# Editing a minibinder against a bacterial nucleotidyltransferase

The target is a bacterial nucleotidyltransferase: MNLNEIKRVLREHKSRLERKYHVGTLGIFGSYVRDEQVEDSDLDILVDFTAPIGLFEFIDLEEELSGLLCTRVDLVSRSALKPYIGKRILSEVQLV

The starting binder: RRRVREAMELAERYESLPEGDSRRDEVFEEFKELVEEIMEEDPEEAEELKEVLRRFWKLYSIDSEEFREFIIRVLFN

Predicted starting complex, target first:
Amino acid sequence: MNLNEIKRVLREHKSRLERKYHVGTLGIFGSYVRDEQVEDSDLDILVDFTAPIGLFEFIDLEEELSGLLCTRVDLVSRSALKPYIGKRILSEVQLV
Amino acid sequence: RRRVREAMELAERYESLPEGDSRRDEVFEEFKELVEEIMEEDPEEAEELKEVLRRFWKLYSIDSEEFREFIIRVLFN
Repeated sequence: MNLNEIKRVLREHKSRLERKYHVGTLGIFGSYVRDEQVEDSDLDILVDFTAPIGLFEFIDLEEELSGLLCTRVDLVSRSALKPYIGKRILSEVQLV
Repeated sequence: RRRVREAMELAERYESLPEGDSRRDEVFEEFKELVEEIMEEDPEEAEELKEVLRRFWKLYSIDSEEFREFIIRVLFN
């Protein structure tokens, strides 16, 4: 599944994810946006939430995204980004 | 599975308490004790704990140096 197909699937499910998990924004970063992905690359997704979410709901969301996209998703909350690493991620992220 | 959930509830409570709150130190000690028991007693539960800790790290910005150092020792031990 290429980057454009991934974006399409995420857009199709975004309103449901917003309601179920308080998702505000979704973005793709890492190897998929740099066109460096290989067959077993994780898909890096950045999420920002509109309300607090618990750890186990966060894990459920990651698992649901992996199922929808048929690949292992590595989910990172925007609130968890460190200043240096976060700046790089934000410079390349492609919002859905 | 119950002990992994308990440990993560302690970790989340630690993050929710302000710096300087005396309960924060107590929560951290309880967290450490439970994690050490899990790591020592049950390899399957220990692996589950590590997986959940990796996600905790991706959901929360961990600013406490001693909390971060403890988690690193657990993950890379």

All structures and binding effects here are computed, not measured, and may be mistaken.

## Helices 1 and 3

Step 1 is E12L+K58A+L59V, and predicted binding deteriorates sharply, with no reliable pose. In the starting binder, Glu12 (helix 1) hydrogen-bonds to the backbone of target Leu55. On helix 3, Lys58 forms a salt bridge with target Asp74, and Leu59 rests against target Leu55 and Phe58. The edits remove both charges and shorten the leucine, so any of them could be responsible.

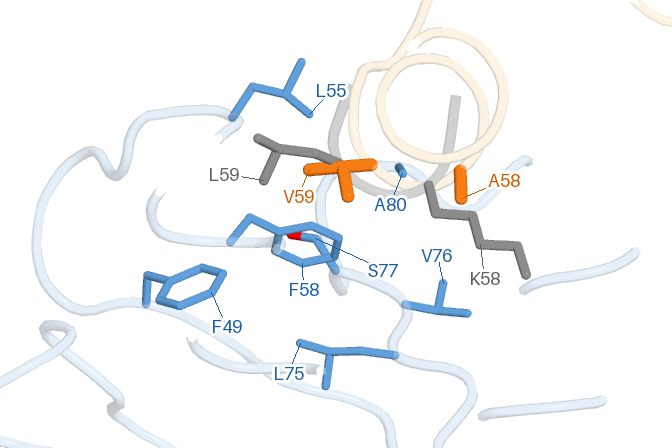
L59V and K58A overlaid on the earlier pose near target Leu55 and Phe58, with old side chains gray, new ones orange and target residues blue. Throughout, dashed lines are the polar contacts of just the one model drawn; a bond that most other predictions lack is treated as absent in the text.

For step 2, R5I+K58D, the predicted takeaway is much weaker binding, again without a credible pose. Binder Arg5 normally lies against target Phe56. Aspartate at 58 would face target Asp74 with a like charge, a plausible culprit, though the edits aren't separated. The starting design remains the incumbent.

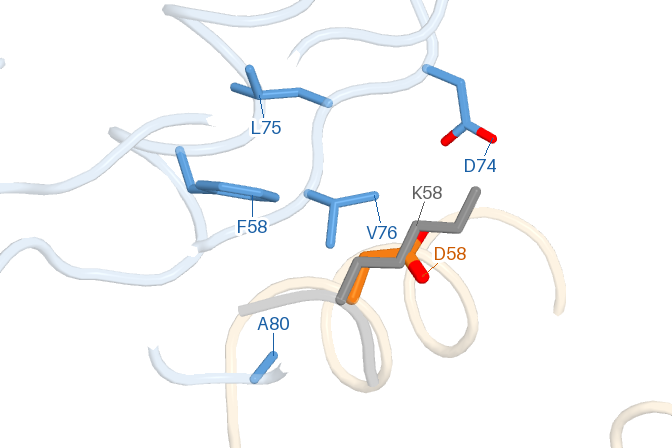
K58D beside target Phe58, Asp74 and Val76.

## The loop after helix 3 and the helix face

Step 3, Y60H+D63Q, seems to help binding in the prediction, and both edits carry forward. In the binder's loop, Tyr60 grazes target Ile53, Leu55 and Ala80, while His60 brushes only Ala80. Gln63 gives up Asp63's faint contact with target Lys82. Binder Glu12 gains packing on target Leu55, but Ser61 loses its packing on target Ala80 and Ile62 its backbone hydrogen bond to target Lys82. These contacts don't readily explain the gain.

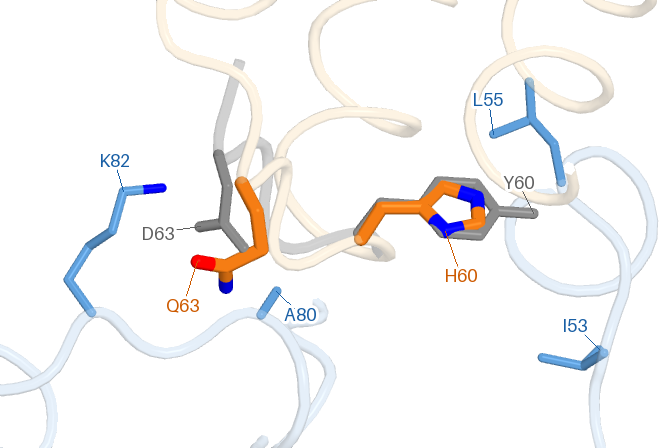
Y60H and D63Q with target Ile53, Leu55, Ala80 and Lys82.

Step 4 tries V52D+R55K on helix 3, and modelled binding is essentially unaltered, so the incumbent stays. Binder Val52 packs against target Leu55 and Phe56, whereas Asp52 only skims Leu55 and Ile59. Binder Lys55 keeps arginine's salt bridge to target Glu62 and its contact with Ile59, and adds packing on Glu62. A small loss and a small gain may be cancelling.

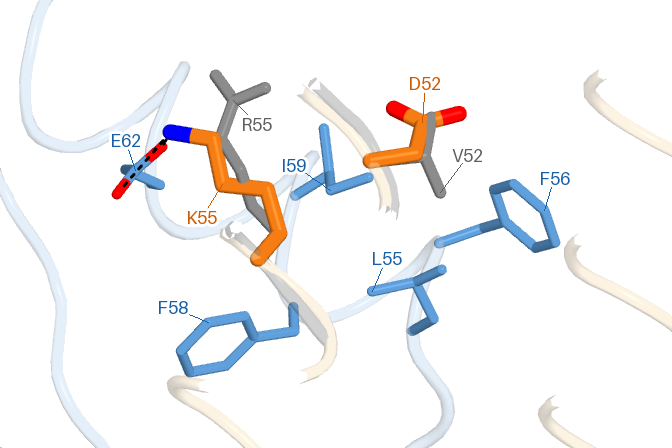
R55K and V52D facing target Leu55, Phe56, Ile59 and Glu62.

## Around target Leu55 and Phe58

In step 5, M8V+L59Y is predicted to underperform the incumbent badly, and no dependable pose emerges. Binder Met8, on helix 1, covers target Leu55 and Phe56, and valine may be too short to do so. Tyrosine at 59 brings a bulky ring and a hydroxyl to a hydrophobic contact.

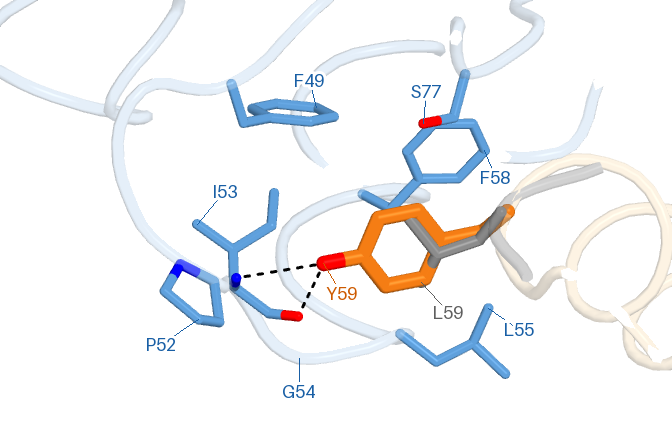
L59Y among target Phe49, Leu55 and Phe58.

With R5Y+L59F+S61Y in step 6, computed binding falls far below the incumbent's and the pose is uncertain. Rings replace binder Arg5 at target Phe56, Leu59 at target Leu55 and Phe58, and Ser61, which lightly touches target Ser79, Ala80 and Lys82. Crowding is a reasonable guess, but I can't pin it on one site.

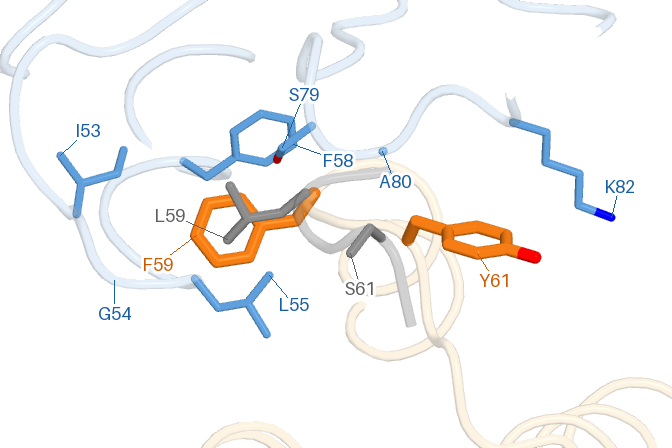
L59F and S61Y near target Leu55, Phe58, Ala80 and Lys82.

Step 7 is E12Y+F56L, and the forecast is a large loss, with no trustworthy pose. Binder Glu12 and Phe56 both contact target Leu55. Tyrosine probably can't reproduce the carboxylate's hydrogen bond to that backbone, and leucine offers less packing surface than phenylalanine.

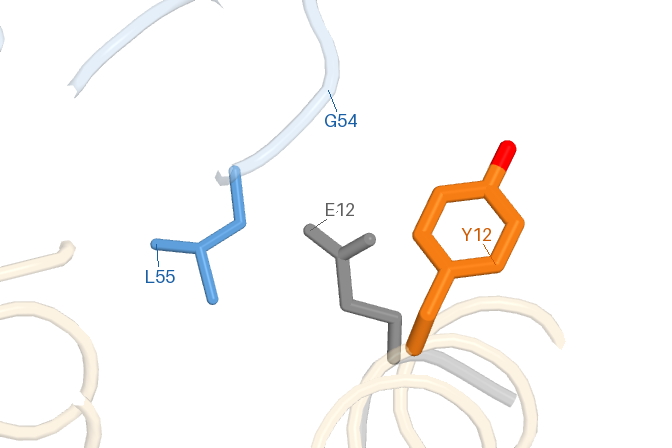
E12Y superimposed on the earlier pose beside target Gly54 and Leu55.

L59N+S61P, step 8, looks very damaging to predicted binding and leaves the placement unresolved. Asparagine is near leucine in size but polar, a poor match for target Leu55 and Phe58. Proline may also distort the binder's loop just beyond Leu59, whose backbone hydrogen-bonds to target Ser79.

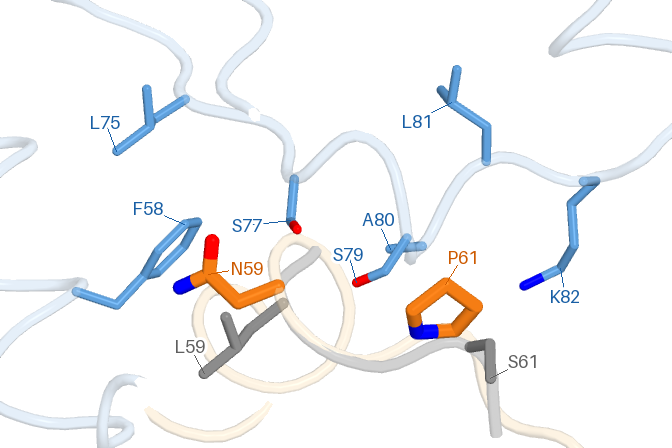
L59N and S61P laid over the earlier pose near target Phe58, Ser79 and Ala80.

For E12T+F56V in step 9, the model gives severely impaired binding and no firm pose. Both replacements are short and beta-branched, so they may fall short of target Leu55 and sit poorly in the binder's helices. The step 3 design is still the incumbent.

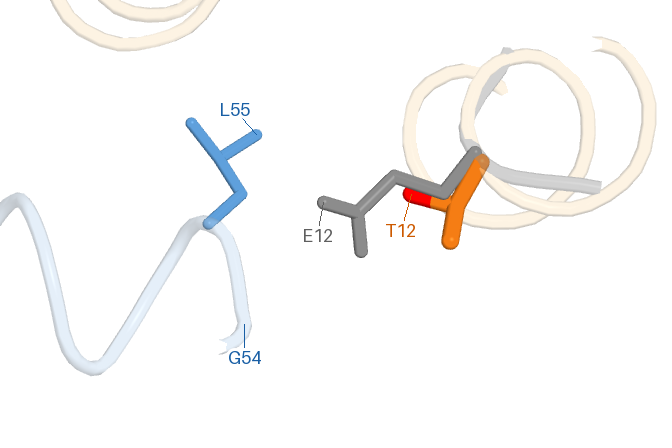
E12T mapped onto the earlier pose next to target Gly54 and Leu55.

## From target Ala80 across to Glu62

Step 10, E29R+W57R+S61A, outperforms the incumbent in predicted binding, and all three edits are kept. Binder Ala61 packs against target Ala80, which serine only grazed, and a methyl group suits that small nonpolar neighbor. Binder position 57 on helix 3 stays marginal: tryptophan brushes target Ala80 and Lys82, arginine just Ala80. Position 29 on helix 2 has no lasting target contact either way. Binder Arg68 ends up near target Lys82, an unfavorable pairing. The alanine is a tempting explanation, but it isn't tested alone.

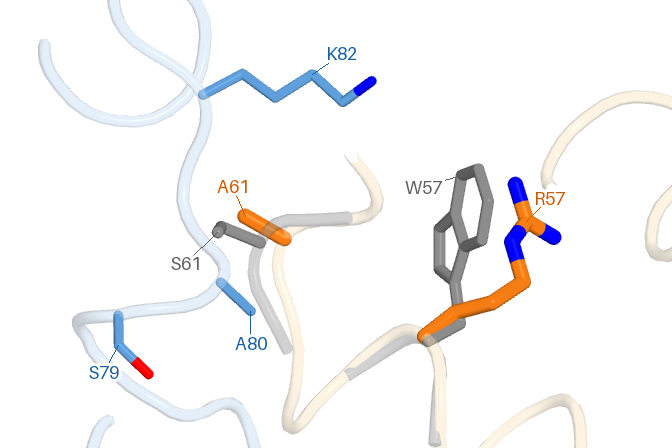
S61A and W57R beside target Ser79, Ala80 and Lys82.

Step 11 applies R5Q+L59W, and expected binding drops steeply, with no convincing pose. Glutamine shortens the binder side chain lying on target Phe56, while tryptophan may simply be too large for leucine's place against target Leu55 and Phe58.

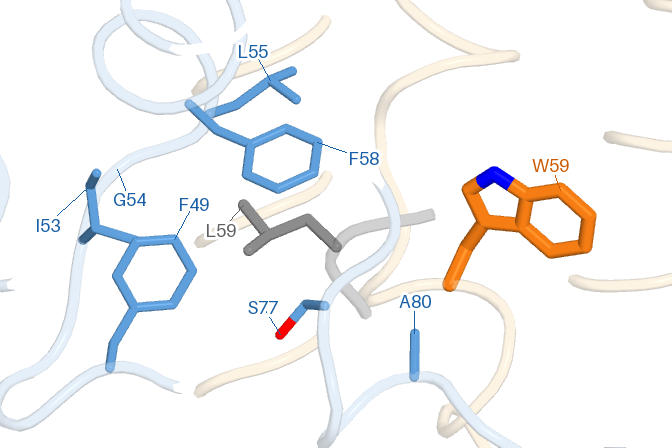
L59W overlaid on the earlier pose among target Phe49, Leu55 and Phe58.

The verdict on step 12, R55K+V74T, is that predicted binding improves, making this the incumbent. As in step 4, binder Lys55 holds the salt bridge and packs on target Ile59 and Glu62, this time with Val52 retained. Position 74, on binder helix 4, has no stable target contact before or after. Binder Arg57 replaces Arg68 as the like charge near target Lys82, and Val52 loses a contact with target Ile59. Lysine's extra packing may help, though an indirect contribution from threonine is possible.

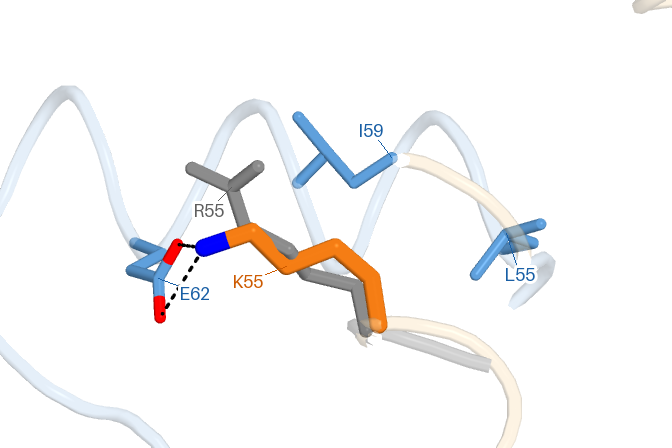
R55K with target Leu55, Ile59 and Glu62.

## The target's Gly54 to Phe58 stretch

Step 13, E12D+V35S, appears to hurt modelled binding. Binder Asp12 keeps the hydrogen bond and packing at target Leu55 and adds contact with Gly54, yet binder Val52 comes away from target Leu55 and Phe56. Perhaps the shorter acid shifts the binder. Alternatively, serine at 35 on helix 2, which like valine makes no persistent target contact, may loosen the fold.

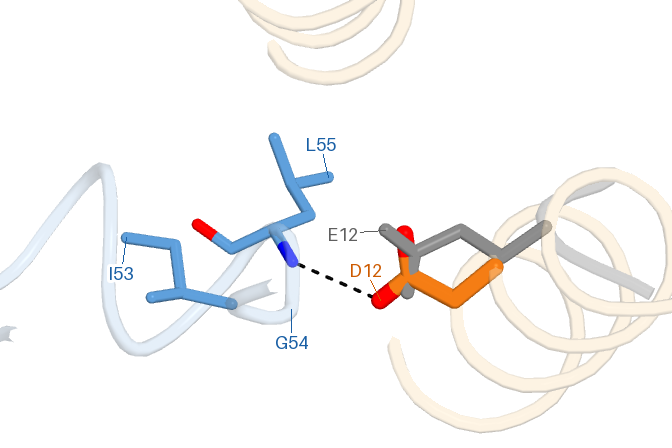
E12D next to target Ile53, Gly54 and Leu55.

For step 14, E12Q+F56Q, the calculation shows greatly impaired binding and no reliable pose. Gln12 keeps glutamate's length but lacks its charge, and Gln56 puts a polar amide where the binder's aromatic ring met target Leu55. Binder Phe56 is only ever edited together with Glu12, so their roles stay entangled.

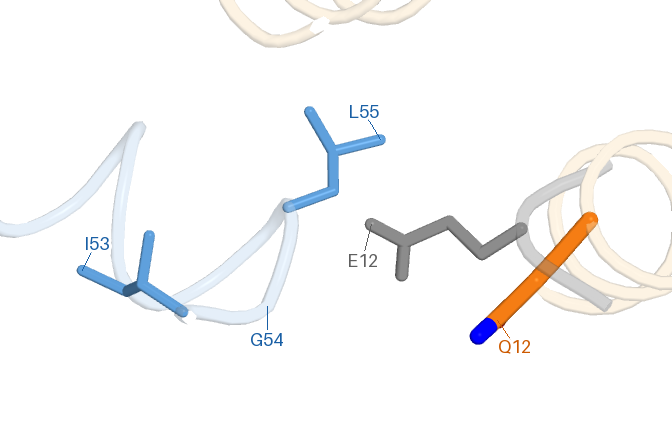
E12Q alongside target Ile53, Gly54 and Leu55.

Step 15, K58Y+L59I+A61F, is predicted to trail the incumbent by a wide margin, without a settled pose. Tyrosine forfeits binder Lys58's salt bridge to target Asp74. Isoleucine branches earlier than leucine, changing the shape offered to target Leu55 and Phe58, and phenylalanine adds bulk where binder Ala61 now only skims target Ser79 and Ala80.

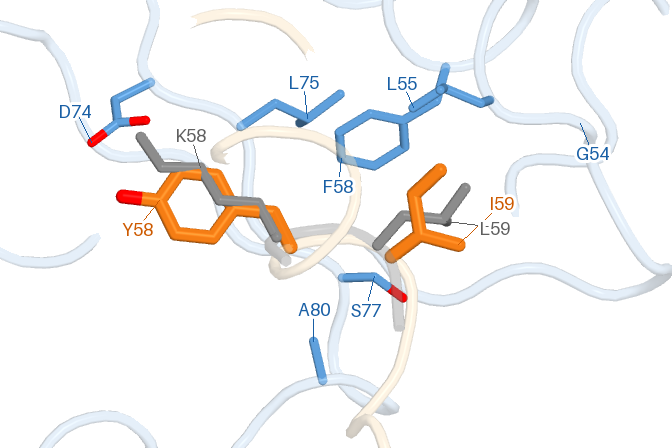
L59I and K58Y near target Leu55, Phe58 and Asp74.

In step 16, R1S+D42S+L59A, predicted binding deteriorates greatly against the incumbent, although a pose survives. Binder Ala59 still touches target Phe58 but loses Leu55 and the backbone hydrogen bond to Ser79. Binder Lys55 and Lys58 also lose packing on target Glu62 and Phe58, respectively. Loop positions 1 and 42 have no steady target contact before or after, so the truncated leucine is the likeliest cause.

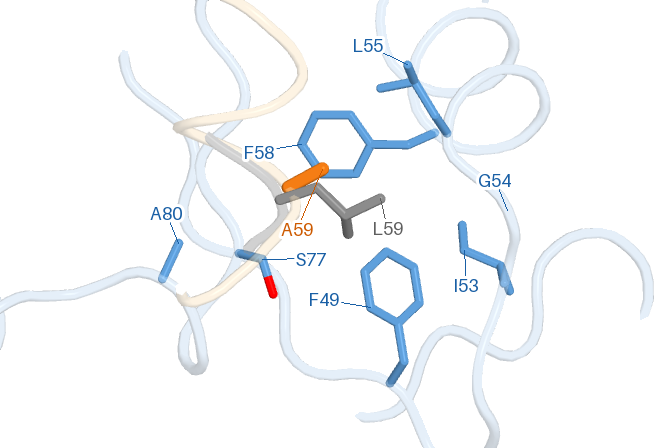
L59A among target Phe49, Leu55, Phe58 and Ser77.

## What this target wants

The best design comes from step 12 and carries E29R+R55K+W57R+Y60H+S61A+D63Q+V74T. It is predicted to bind far better than the start, with a confidently modelled interface.

Its sequence: RRRVREAMELAERYESLPEGDSRRDEVFREFKELVEEIMEEDPEEAEELKEVLRKFRKLHAIQSEEFREFIIRTLFN

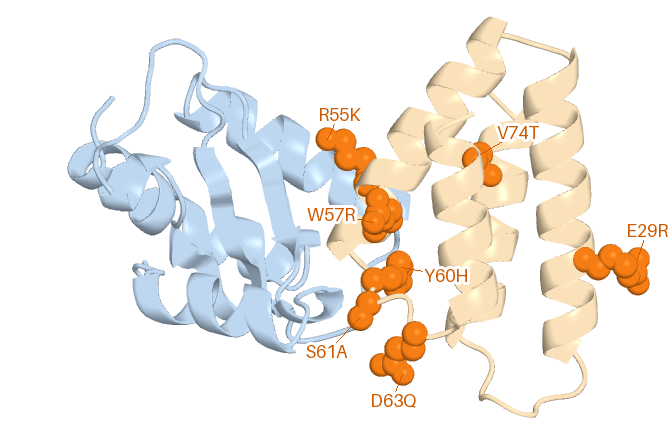
The final complex, with the target pale blue, the binder pale orange and side chains changed from the start as orange spheres.

The predictions favor hydrophobic cover for target Leu55, Phe56 and Phe58, supplied by binder Met8, Val52, Phe56 and Leu59, with Arg5 also lying on target Phe56. Leucine at 59 looks especially important: every variant with a smaller, larger, polar or differently branched residue there fares far worse, though always alongside other edits. Val52 seems more forgiving.

Around that patch, they favor glutamate at binder 12 for the target's Leu55 backbone, lysine at 55 for target Glu62, and lysine at 58 for target Asp74. The backbone of binder 58 and 59 should stay placed to hydrogen-bond with target Ser77 and Ser79, and a small residue suits binder 61, beside target Ala80.

They argue against removing the charge at binder 12 or 58, putting polar groups at 56 or 59, and placing rings or proline at 61. The predicted gains all come from edits around the edge or away from the interface, with the central contacts preserved.